The target was EthD, an ethyl tert-butyl ether degradation protein from Pseudomonadota. The site was a mostly helical surface with adjoining loops, and the binder was an antibody Fv, numbered here sequentially along each chain rather than by an antibody convention.

Target sequence: MTAKGVFIVRAEVPEADRAEFEDWYQNEHLGEAEKMFNATGAWRGWSQVDSAIHMAFYEFASVEAAVAIQESAALQTLIGKFDEAWGDRVSRTREVIAVAG

Starting design: VH: DVQLQESGPSLVKPSQTLSLTCSVTGDSIKYGFWSWIRKFPGNRLEYMGYVYRGEETYYNPSLKSRISITRDTSKNQYYLDLNSVTTEDTATYYCANFQGDYWGQGTLVTVSA VL: DIVLTQSPATLSVTPGNSVSLSCRASQSVHFLLHWYQQKSHESPRLLIKYADELVSGIPSRFRGRGRGTRFRLSINSVETEDFGMYFCQQRFILPLTFGGGTKLEIK

Modelled complex:
Amino acid sequence: MTAKGVFIVRAEVPEADRAEFEDWYQNEHLGEAEKMFNATGAWRGWSQVDSAIHMAFYEFASVEAAVAIQESAALQTLIGKFDEAWGDRVSRTREVIAVAG
Amino acid sequence: DVQLQESGPSLVKPSQTLSLTCSVTGDSIKYGFWSWIRKFPGNRLEYMGYVYRGEETYYNPSLKSRISITRDTSKNQYYLDLNSVTTEDTATYYCANFQGDYWGQGTLVTVSA
Amino acid sequence: DIVLTQSPATLSVTPGNSVSLSCRASQSVHFLLHWYQQKSHESPRLLIKYADELVSGIPSRFRGRGRGTRFRLSINSVETEDFGMYFCQQRFILPLTFGGGTKLEIK
Repeated sequence: MTAKGVFIVRAEVPEADRAEFEDWYQNEHLGEAEKMFNATGAWRGWSQVDSAIHMAFYEFASVEAAVAIQESAALQTLIGKFDEAWGDRVSRTREVIAVAG
Repeated sequence: DVQLQESGPSLVKPSQTLSLTCSVTGDSIKYGFWSWIRKFPGNRLEYMGYVYRGEETYYNPSLKSRISITRDTSKNQYYLDLNSVTTEDTATYYCANFQGDYWGQGTLVTVSA
Repeated sequence: DIVLTQSPATLSVTPGNSVSLSCRASQSVHFLLHWYQQKSHESPRLLIKYADELVSGIPSRFRGRGRGTRFRLSINSVETEDFGMYFCQQRFILPLTFGGGTKLEIK
């Protein structure tokens, strides 16, 4: 039995796009992703160190569940929707962590 | 609106490579996941795989190393190559977007000596 | 791979009557299941997304429900244009997989 897992999406958002990105994430994307991933929770925020950085966190009961998201059909669906909305304007990276304490 | 259309040969000999083209109009293939799906005689559908930006691909393990899906964004086309075909590869081949709301009309490919 | 089993294989119905089609998954796909219609000589047409979300332009006589491993597609008051094949598709785990289909035909 491993620790809880978190699937993390980090986005670098150009200044001109941040207001629209904030609105879109708040009103559409976070809730849809939480539902599609069947996550146990979801939250997001803006970095206070680098104002271009937005991070979203999707919680899972196990790290194995979080790792499975990386190759899931649900993720591919959500990536497609993100690309439709933002194209090349917003770059992203993804990470999975095991919650240590 | 968005339209997909398959093109390629309708007859392929065993051991040859089946090559198909999907032409997309009404949207750019630069983004999104673009798929190939086939329907065998007897109505069994099989998801074959996709190509994504950066030339990232997914292939159904059932097709192993026989399949290649590529794209040419300048022509707004993507392609299926299926190597070493047998009569069991006889099917109607469809191109479709990953989400499943746009499909081509389908093209029947018969593998026969 | 997740196996989807559709039943019945063939369903004969008189227009005006209602029917229900079954799709059972070998493991949970949560609500990530689509329904397609395919008429003779046509490509598949998406009817229902995510178990119960009716696609724009699809008549309201179509209704999907289910979660986990058991899903149903209902057609109230079947019309002659509804005859054809119906496929379910799971979208939780790659490869995407389809059910074997239910043929809806005139009685």

The site took in target residues K35 to N38 and a longer stretch from I69 to R92, including the helix bearing A73, Q76 and I79 and the nearby acids D83 and D88. All structures and outcomes described here were computed, not measured.

## Variant 1: light-chain Y50 and R91

Light-chain Y50→D and R91→Q together were predicted to strengthen binding. Y50, in CDR-L2, had rested against target M36, whereas the aspartate found no lasting partner. In CDR-L3, Q91 only grazed target A73, A74 and T77, as the arginine had, and heavy-chain F98 lost contact with T77. Removing a positive charge beside this uncharged patch may have helped, but the contacts did not explain the gain, and neither edit was tested alone. Both were carried forward in the running best.

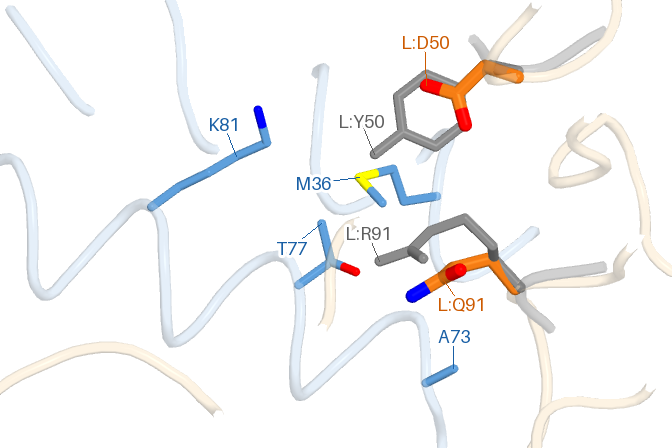
Light-chain R91→Q and Y50→D with target M36, A73, T77 and K81, showing old side chains in gray, new ones in orange and target residues in blue. Dashes in these pictures mark polar contacts in a single prediction; the text counts only contacts that most of the models share.

## Variant 2: heavy-chain R53

Heavy-chain R53→K left computed binding about level. Lysine kept this CDR-H2 position's salt bridges to target D83 and D88, while lying near the like charge of target R92. Either basic side chain seemed to suit the acidic patch, and the running best kept arginine.

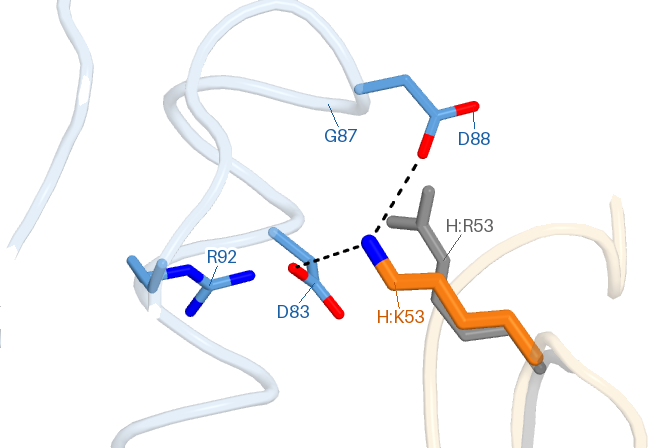
Heavy-chain R53→K with target D83, G87, D88 and R92.

## Variant 3: heavy-chain Y52 and F98

Pairing heavy-chain Y52→F with F98→R was predicted to be very harmful. Y52 had lain against target I79 and D83, hydrogen-bonding to the latter, while F98 in CDR-H3 had covered target A73 and Q76. The variant could not be placed reliably on the target, so its contacts were unknown. Putting a charge where a ring had met the helix was a plausible cause, though unproven, and both edits were dropped.

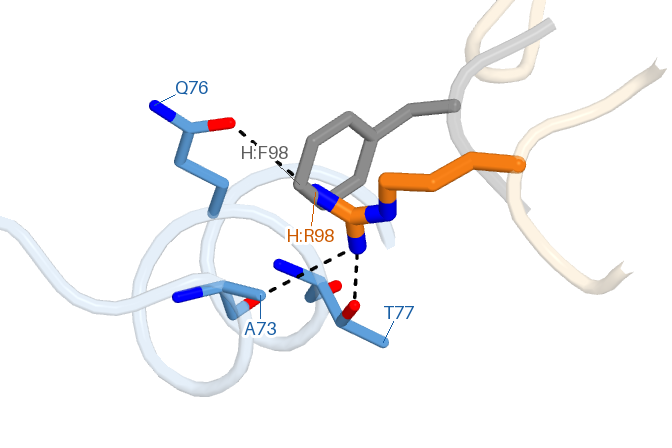
Heavy-chain F98→R with target A73, Q76 and T77.

## Variant 4: heavy-chain K30 and F98

With heavy-chain K30→H and F98→Y, computed binding went down sharply. Histidine in CDR-H1 only brushed target D88, where lysine had formed a salt bridge. Y98 stayed against target A73 and Q76 and added a hydrogen bond to the A73 backbone. Heavy-chain Q99 gained a hydrogen bond to target T77, while light-chain H30 lost its bond to target N38. The missing salt bridge or the burial of a hydroxyl could have outweighed the gains, and neither edit was kept.

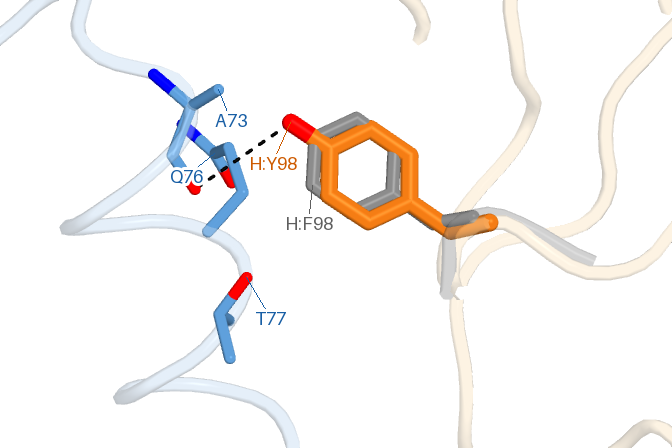
Heavy-chain F98→Y with target A73, Q76 and T77.

## Variant 5: heavy-chain R53 and light-chain F31

Heavy-chain R53→E with light-chain F31→R was predicted to weaken binding. Glutamate put a negative charge beside target D83 and D88, and arginine in CDR-L1 gave up the ring's contacts with target K35 and M36. Heavy-chain Y31 also lost its hydrogen bond to D88 and heavy-chain Y52 its packing against D83, although light-chain L32 reached target A74. Charge repulsion and lost hydrophobic contact were both reasonable explanations. The running best stood.

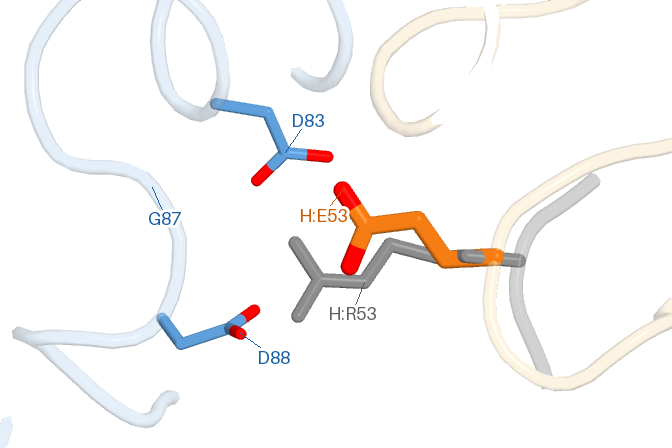
Heavy-chain R53→E with target D83, G87 and D88.

## Variant 6: heavy-chain R53 and light-chain Q91

Computed binding fell steeply with heavy-chain R53→G and light-chain Q91→A. Glycine offered nothing to target D83 and D88, and alanine still skimmed target A73 and A74 but no longer reached T77. Beyond the lost contacts, glycine might have loosened CDR-H2, or alanine might have left a gap under CDR-L3. The pair did not separate these possibilities and was discarded.

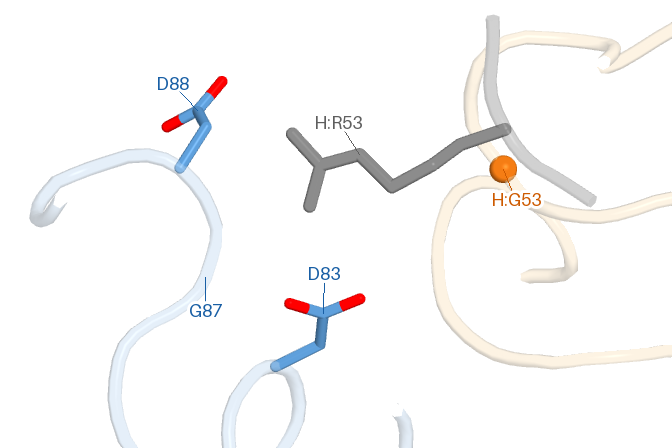
Heavy-chain R53→G with target D83, G87 and D88.

## Variant 7: heavy-chain Y52 and light-chain F92

Heavy-chain Y52→D and light-chain F92→M were predicted to weaken binding greatly. F92 had sat against target A74, its backbone hydrogen-bonded to those of A73 and A74. No trustworthy arrangement of the new complex emerged. Methionine could in principle keep backbone bonds, whereas aspartate replaced a ring beside target I79 and D83 with a potentially repelling charge, but blame remained uncertain. Neither edit went forward.

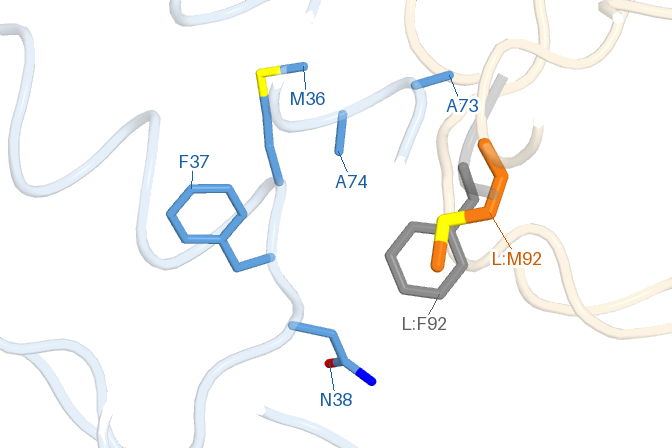
Light-chain F92→M with target M36, F37, N38, A73 and A74.

## Variant 8: heavy-chain E55

Heavy-chain E55→D was predicted to be harmless, with no gain either. Neither acid made a persistent contact with the target from this CDR-H2 position, so shortening the side chain presumably mattered little. The running best kept glutamate.

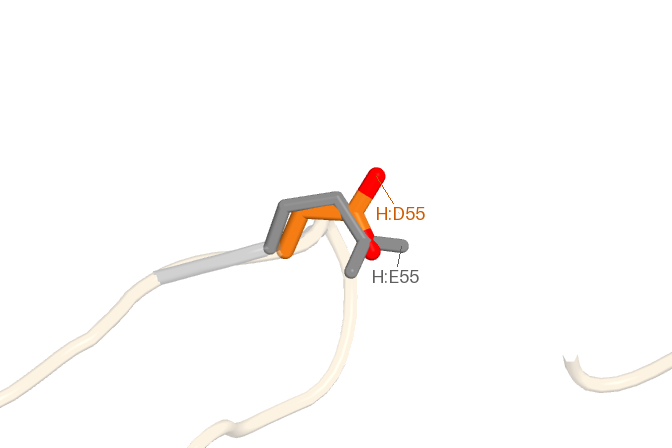
Heavy-chain E55→D, with no target residue near enough to be drawn.

## Variant 9: light-chain I93

Light-chain I93→F raised computed binding. Isoleucine had only skirted target S72 and A73, and phenylalanine made just a glancing contact with A73. Elsewhere, light-chain L32 came to rest against target A74. The benefit may therefore have been indirect, with the ring in CDR-L3 helping neighboring residues settle against the helix. This variant became the running best.

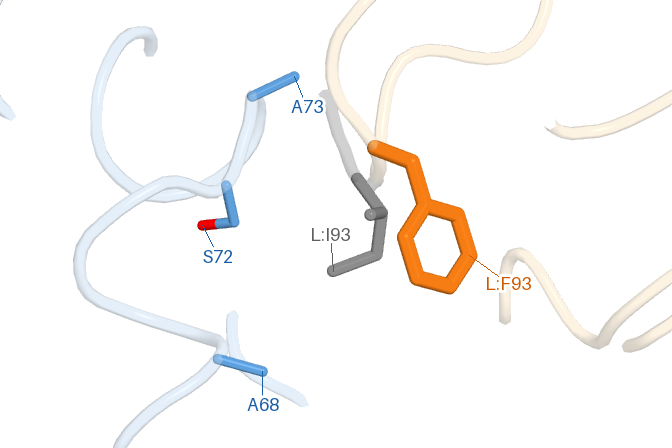
Light-chain I93→F with target A68, S72 and A73.

## Variant 10: light-chain L94

Light-chain L94→Y was predicted to be strongly harmful. Tyrosine kept leucine's contacts with target S72 and A73 and extended to Q76, making a hydrogen bond. Heavy-chain F98 gained contact with target T77, and light-chain F92 with S72. However, F92 lost its backbone bond to target A74, and heavy-chain R53 its bond to the backbone of target G87. The larger ring may have shifted the antibody out of register despite the added contacts, and leucine stayed.

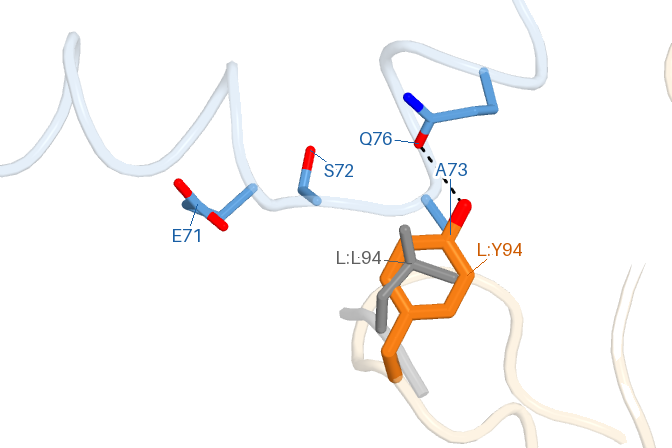
Light-chain L94→Y with target E71, S72, A73 and Q76.

## Variant 11: heavy-chain F33

Heavy-chain F33→H was predicted to be helpful. Phenylalanine in CDR-H1 had covered target Q76, I79 and G80. Histidine let go of G80 but stayed against Q76 and I79 and hydrogen-bonded to Q76. Heavy-chain Y50 also gained a hydrogen bond to Q76, while heavy-chain Y31 lost its packing against target D83. A smaller, polar ring probably suited the glutamine because it could both cover and pair with it. The edit joined the running best.

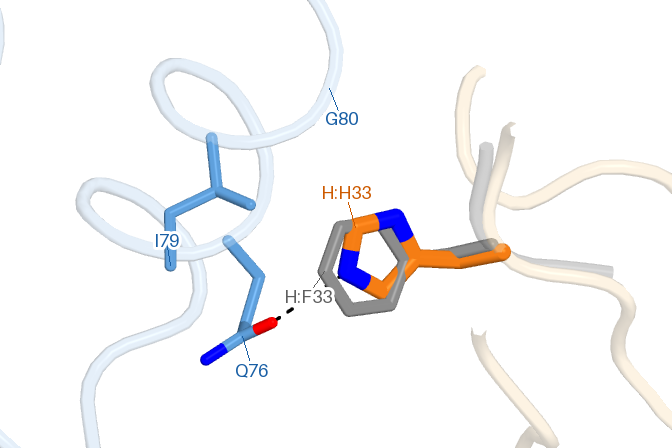
Heavy-chain F33→H with target Q76, I79 and G80.

## Variant 12: heavy-chain Y52

On its own, heavy-chain Y52→F scarcely changed computed binding. The hydrogen bond to target D83 went, but the ring lay against I79, G80 and D83. Heavy-chain Y31 traded its contacts with target G87 and D88 for packing against D83. The hydroxyl thus seemed dispensable, which pointed to F98→R as the likelier problem in variant 3, although the background had since changed. Tyrosine was retained.

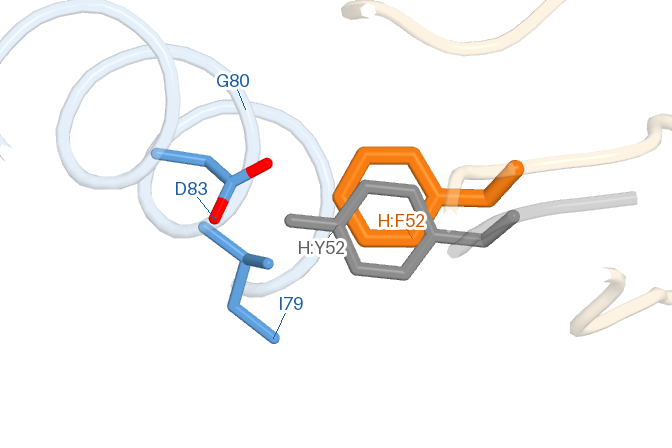
Heavy-chain Y52→F with target I79, G80 and D83.

## Variant 13: light-chain H30

Light-chain H30→L was predicted to be neutral. Leucine in CDR-L1 still leaned on target N38 but could not make histidine's hydrogen bond. Light-chain F92 lost contact with target F37, and heavy-chain Y31 regained packing against target D83. The bond to N38 apparently contributed little, and the running best was unchanged.

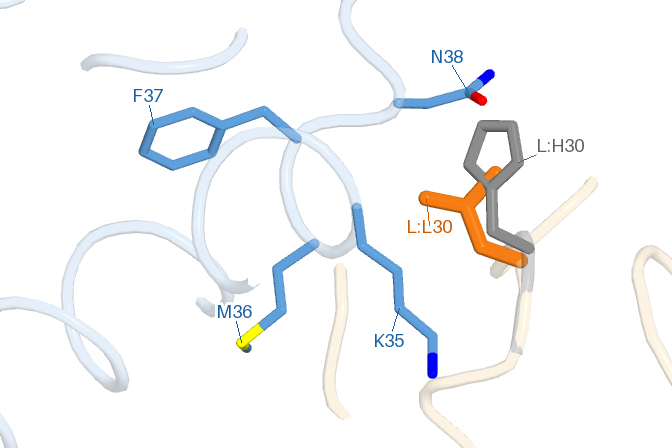
Light-chain H30→L with target K35, M36, F37 and N38.

## Variant 14: light-chain H30 and L94

Combining light-chain H30→Q and L94→D drove computed binding far down. Glutamine preserved both the packing and the hydrogen bond with target N38, while aspartate touched target A73 but lost S72. Since position 30 had tolerated leucine, the likelier cause was a short, charged side chain replacing the hydrophobic one at 94. Both edits were set aside.

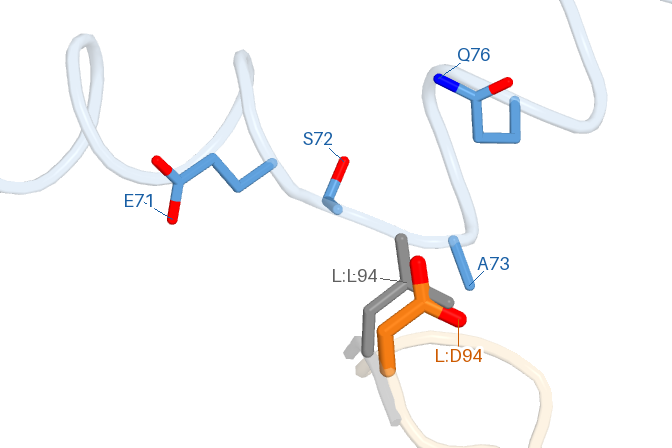
Light-chain L94→D with target E71, S72, A73 and Q76.

## Variant 15: heavy-chain F98 and light-chain L94

Heavy-chain F98→L with light-chain L94→E was predicted to weaken binding severely. L98 no longer held target A73 and Q76, and E94 kept A73 but lost S72. Light-chain F92 lost its backbone bond to target A74, and light-chain F31 its contact with target M36. Heavy-chain Y31 shifted from target D88 to D83, and heavy-chain Y52 gained contact with target G80 and a bond to the I79 backbone. Either edit could have loosened the fit around A73, and neither was kept.

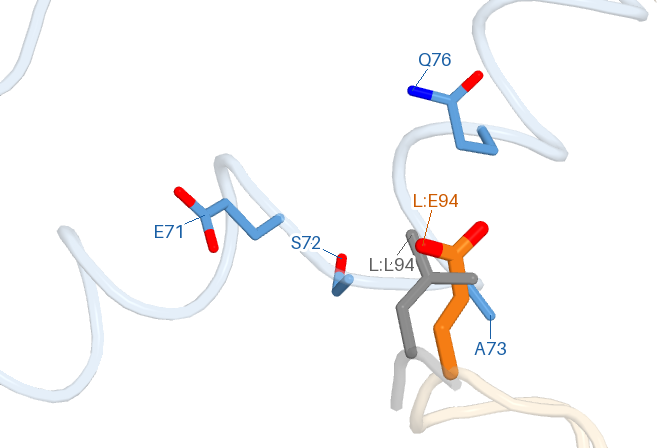
Light-chain L94→E with target E71, S72, A73 and Q76.

## Variant 16: heavy-chain R53

Heavy-chain R53→S made no appreciable difference to computed binding. Serine gave up arginine's salt bridges to target D83 and D88 and its bond to the G87 backbone, and heavy-chain Y31 lost its hold on D88. Relief from the nearby positive charge of target R92 may have compensated, though the contacts did not fully explain this tolerance. Lost salt bridges alone therefore seemed unlikely to account for variants 5 and 6. Arginine remained.

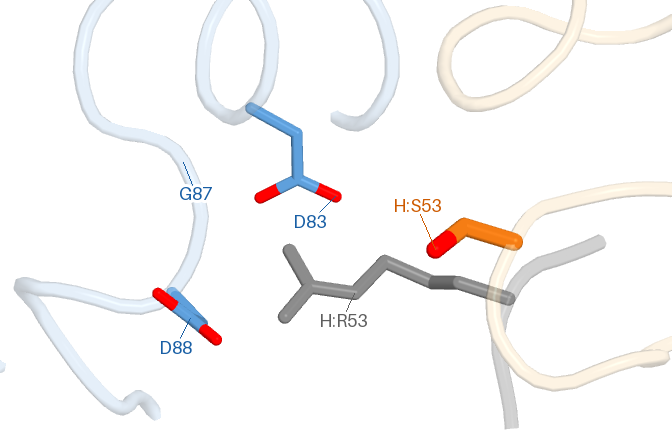
Heavy-chain R53→S with target D83, G87 and D88.

## The resulting design

The best design overall was variant 11, carrying light-chain Y50→D, R91→Q and I93→F with heavy-chain F33→H. It was predicted to bind far more strongly than the starting design, and its interface was modelled with confidence.

Final design: VH: DVQLQESGPSLVKPSQTLSLTCSVTGDSIKYGHWSWIRKFPGNRLEYMGYVYRGEETYYNPSLKSRISITRDTSKNQYYLDLNSVTTEDTATYYCANFQGDYWGQGTLVTVSA VL: DIVLTQSPATLSVTPGNSVSLSCRASQSVHFLLHWYQQKSHESPRLLIKDADELVSGIPSRFRGRGRGTRFRLSINSVETEDFGMYFCQQQFFLPLTFGGGTKLEIK

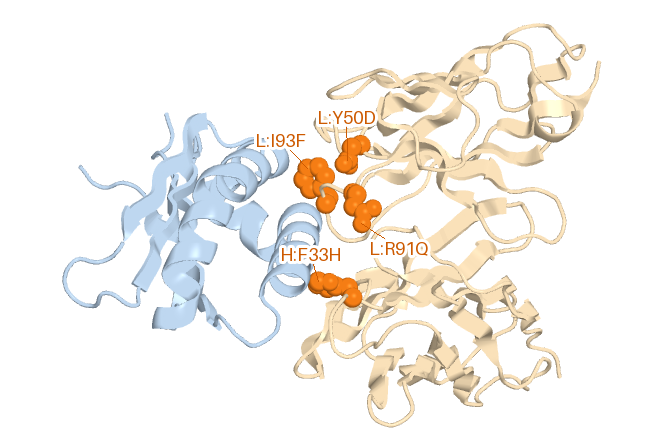
The whole final complex, with the target in pale blue, the binder in pale orange and side chains that differ from the start as orange spheres.

## What the target wants

The predictions favored a close, uncharged fit around target S72, A73 and A74, supplied by light-chain L32, F92 and L94 and heavy-chain F98, with the backbone of F92 bonded to the target's. Phenylalanine was preferred to isoleucine at light-chain 93, and light-chain D50 and Q91 were favored as a pair. Target Q76 suited polar rings at heavy-chain H33 and Y50, while target I79 accepted either tyrosine or phenylalanine at heavy-chain 52.

The edges looked more forgiving. Light-chain F31 covered target K35 and M36, and light-chain 30 could meet target N38 with histidine or leucine. Heavy-chain K30, Y31 and R53 engaged the acidic patch of target D83 and D88, although position 53 also accepted lysine or serine.

The clearest thing to avoid was tyrosine at light-chain 94. On the less certain evidence of paired edits, the predictions also disfavored acids there or at heavy-chain 52 and 53, and replacing heavy-chain F98 or K30. Added hydrogen bonds were no guarantee of better computed binding, and appeared to pay only when the fit around target A73 was preserved.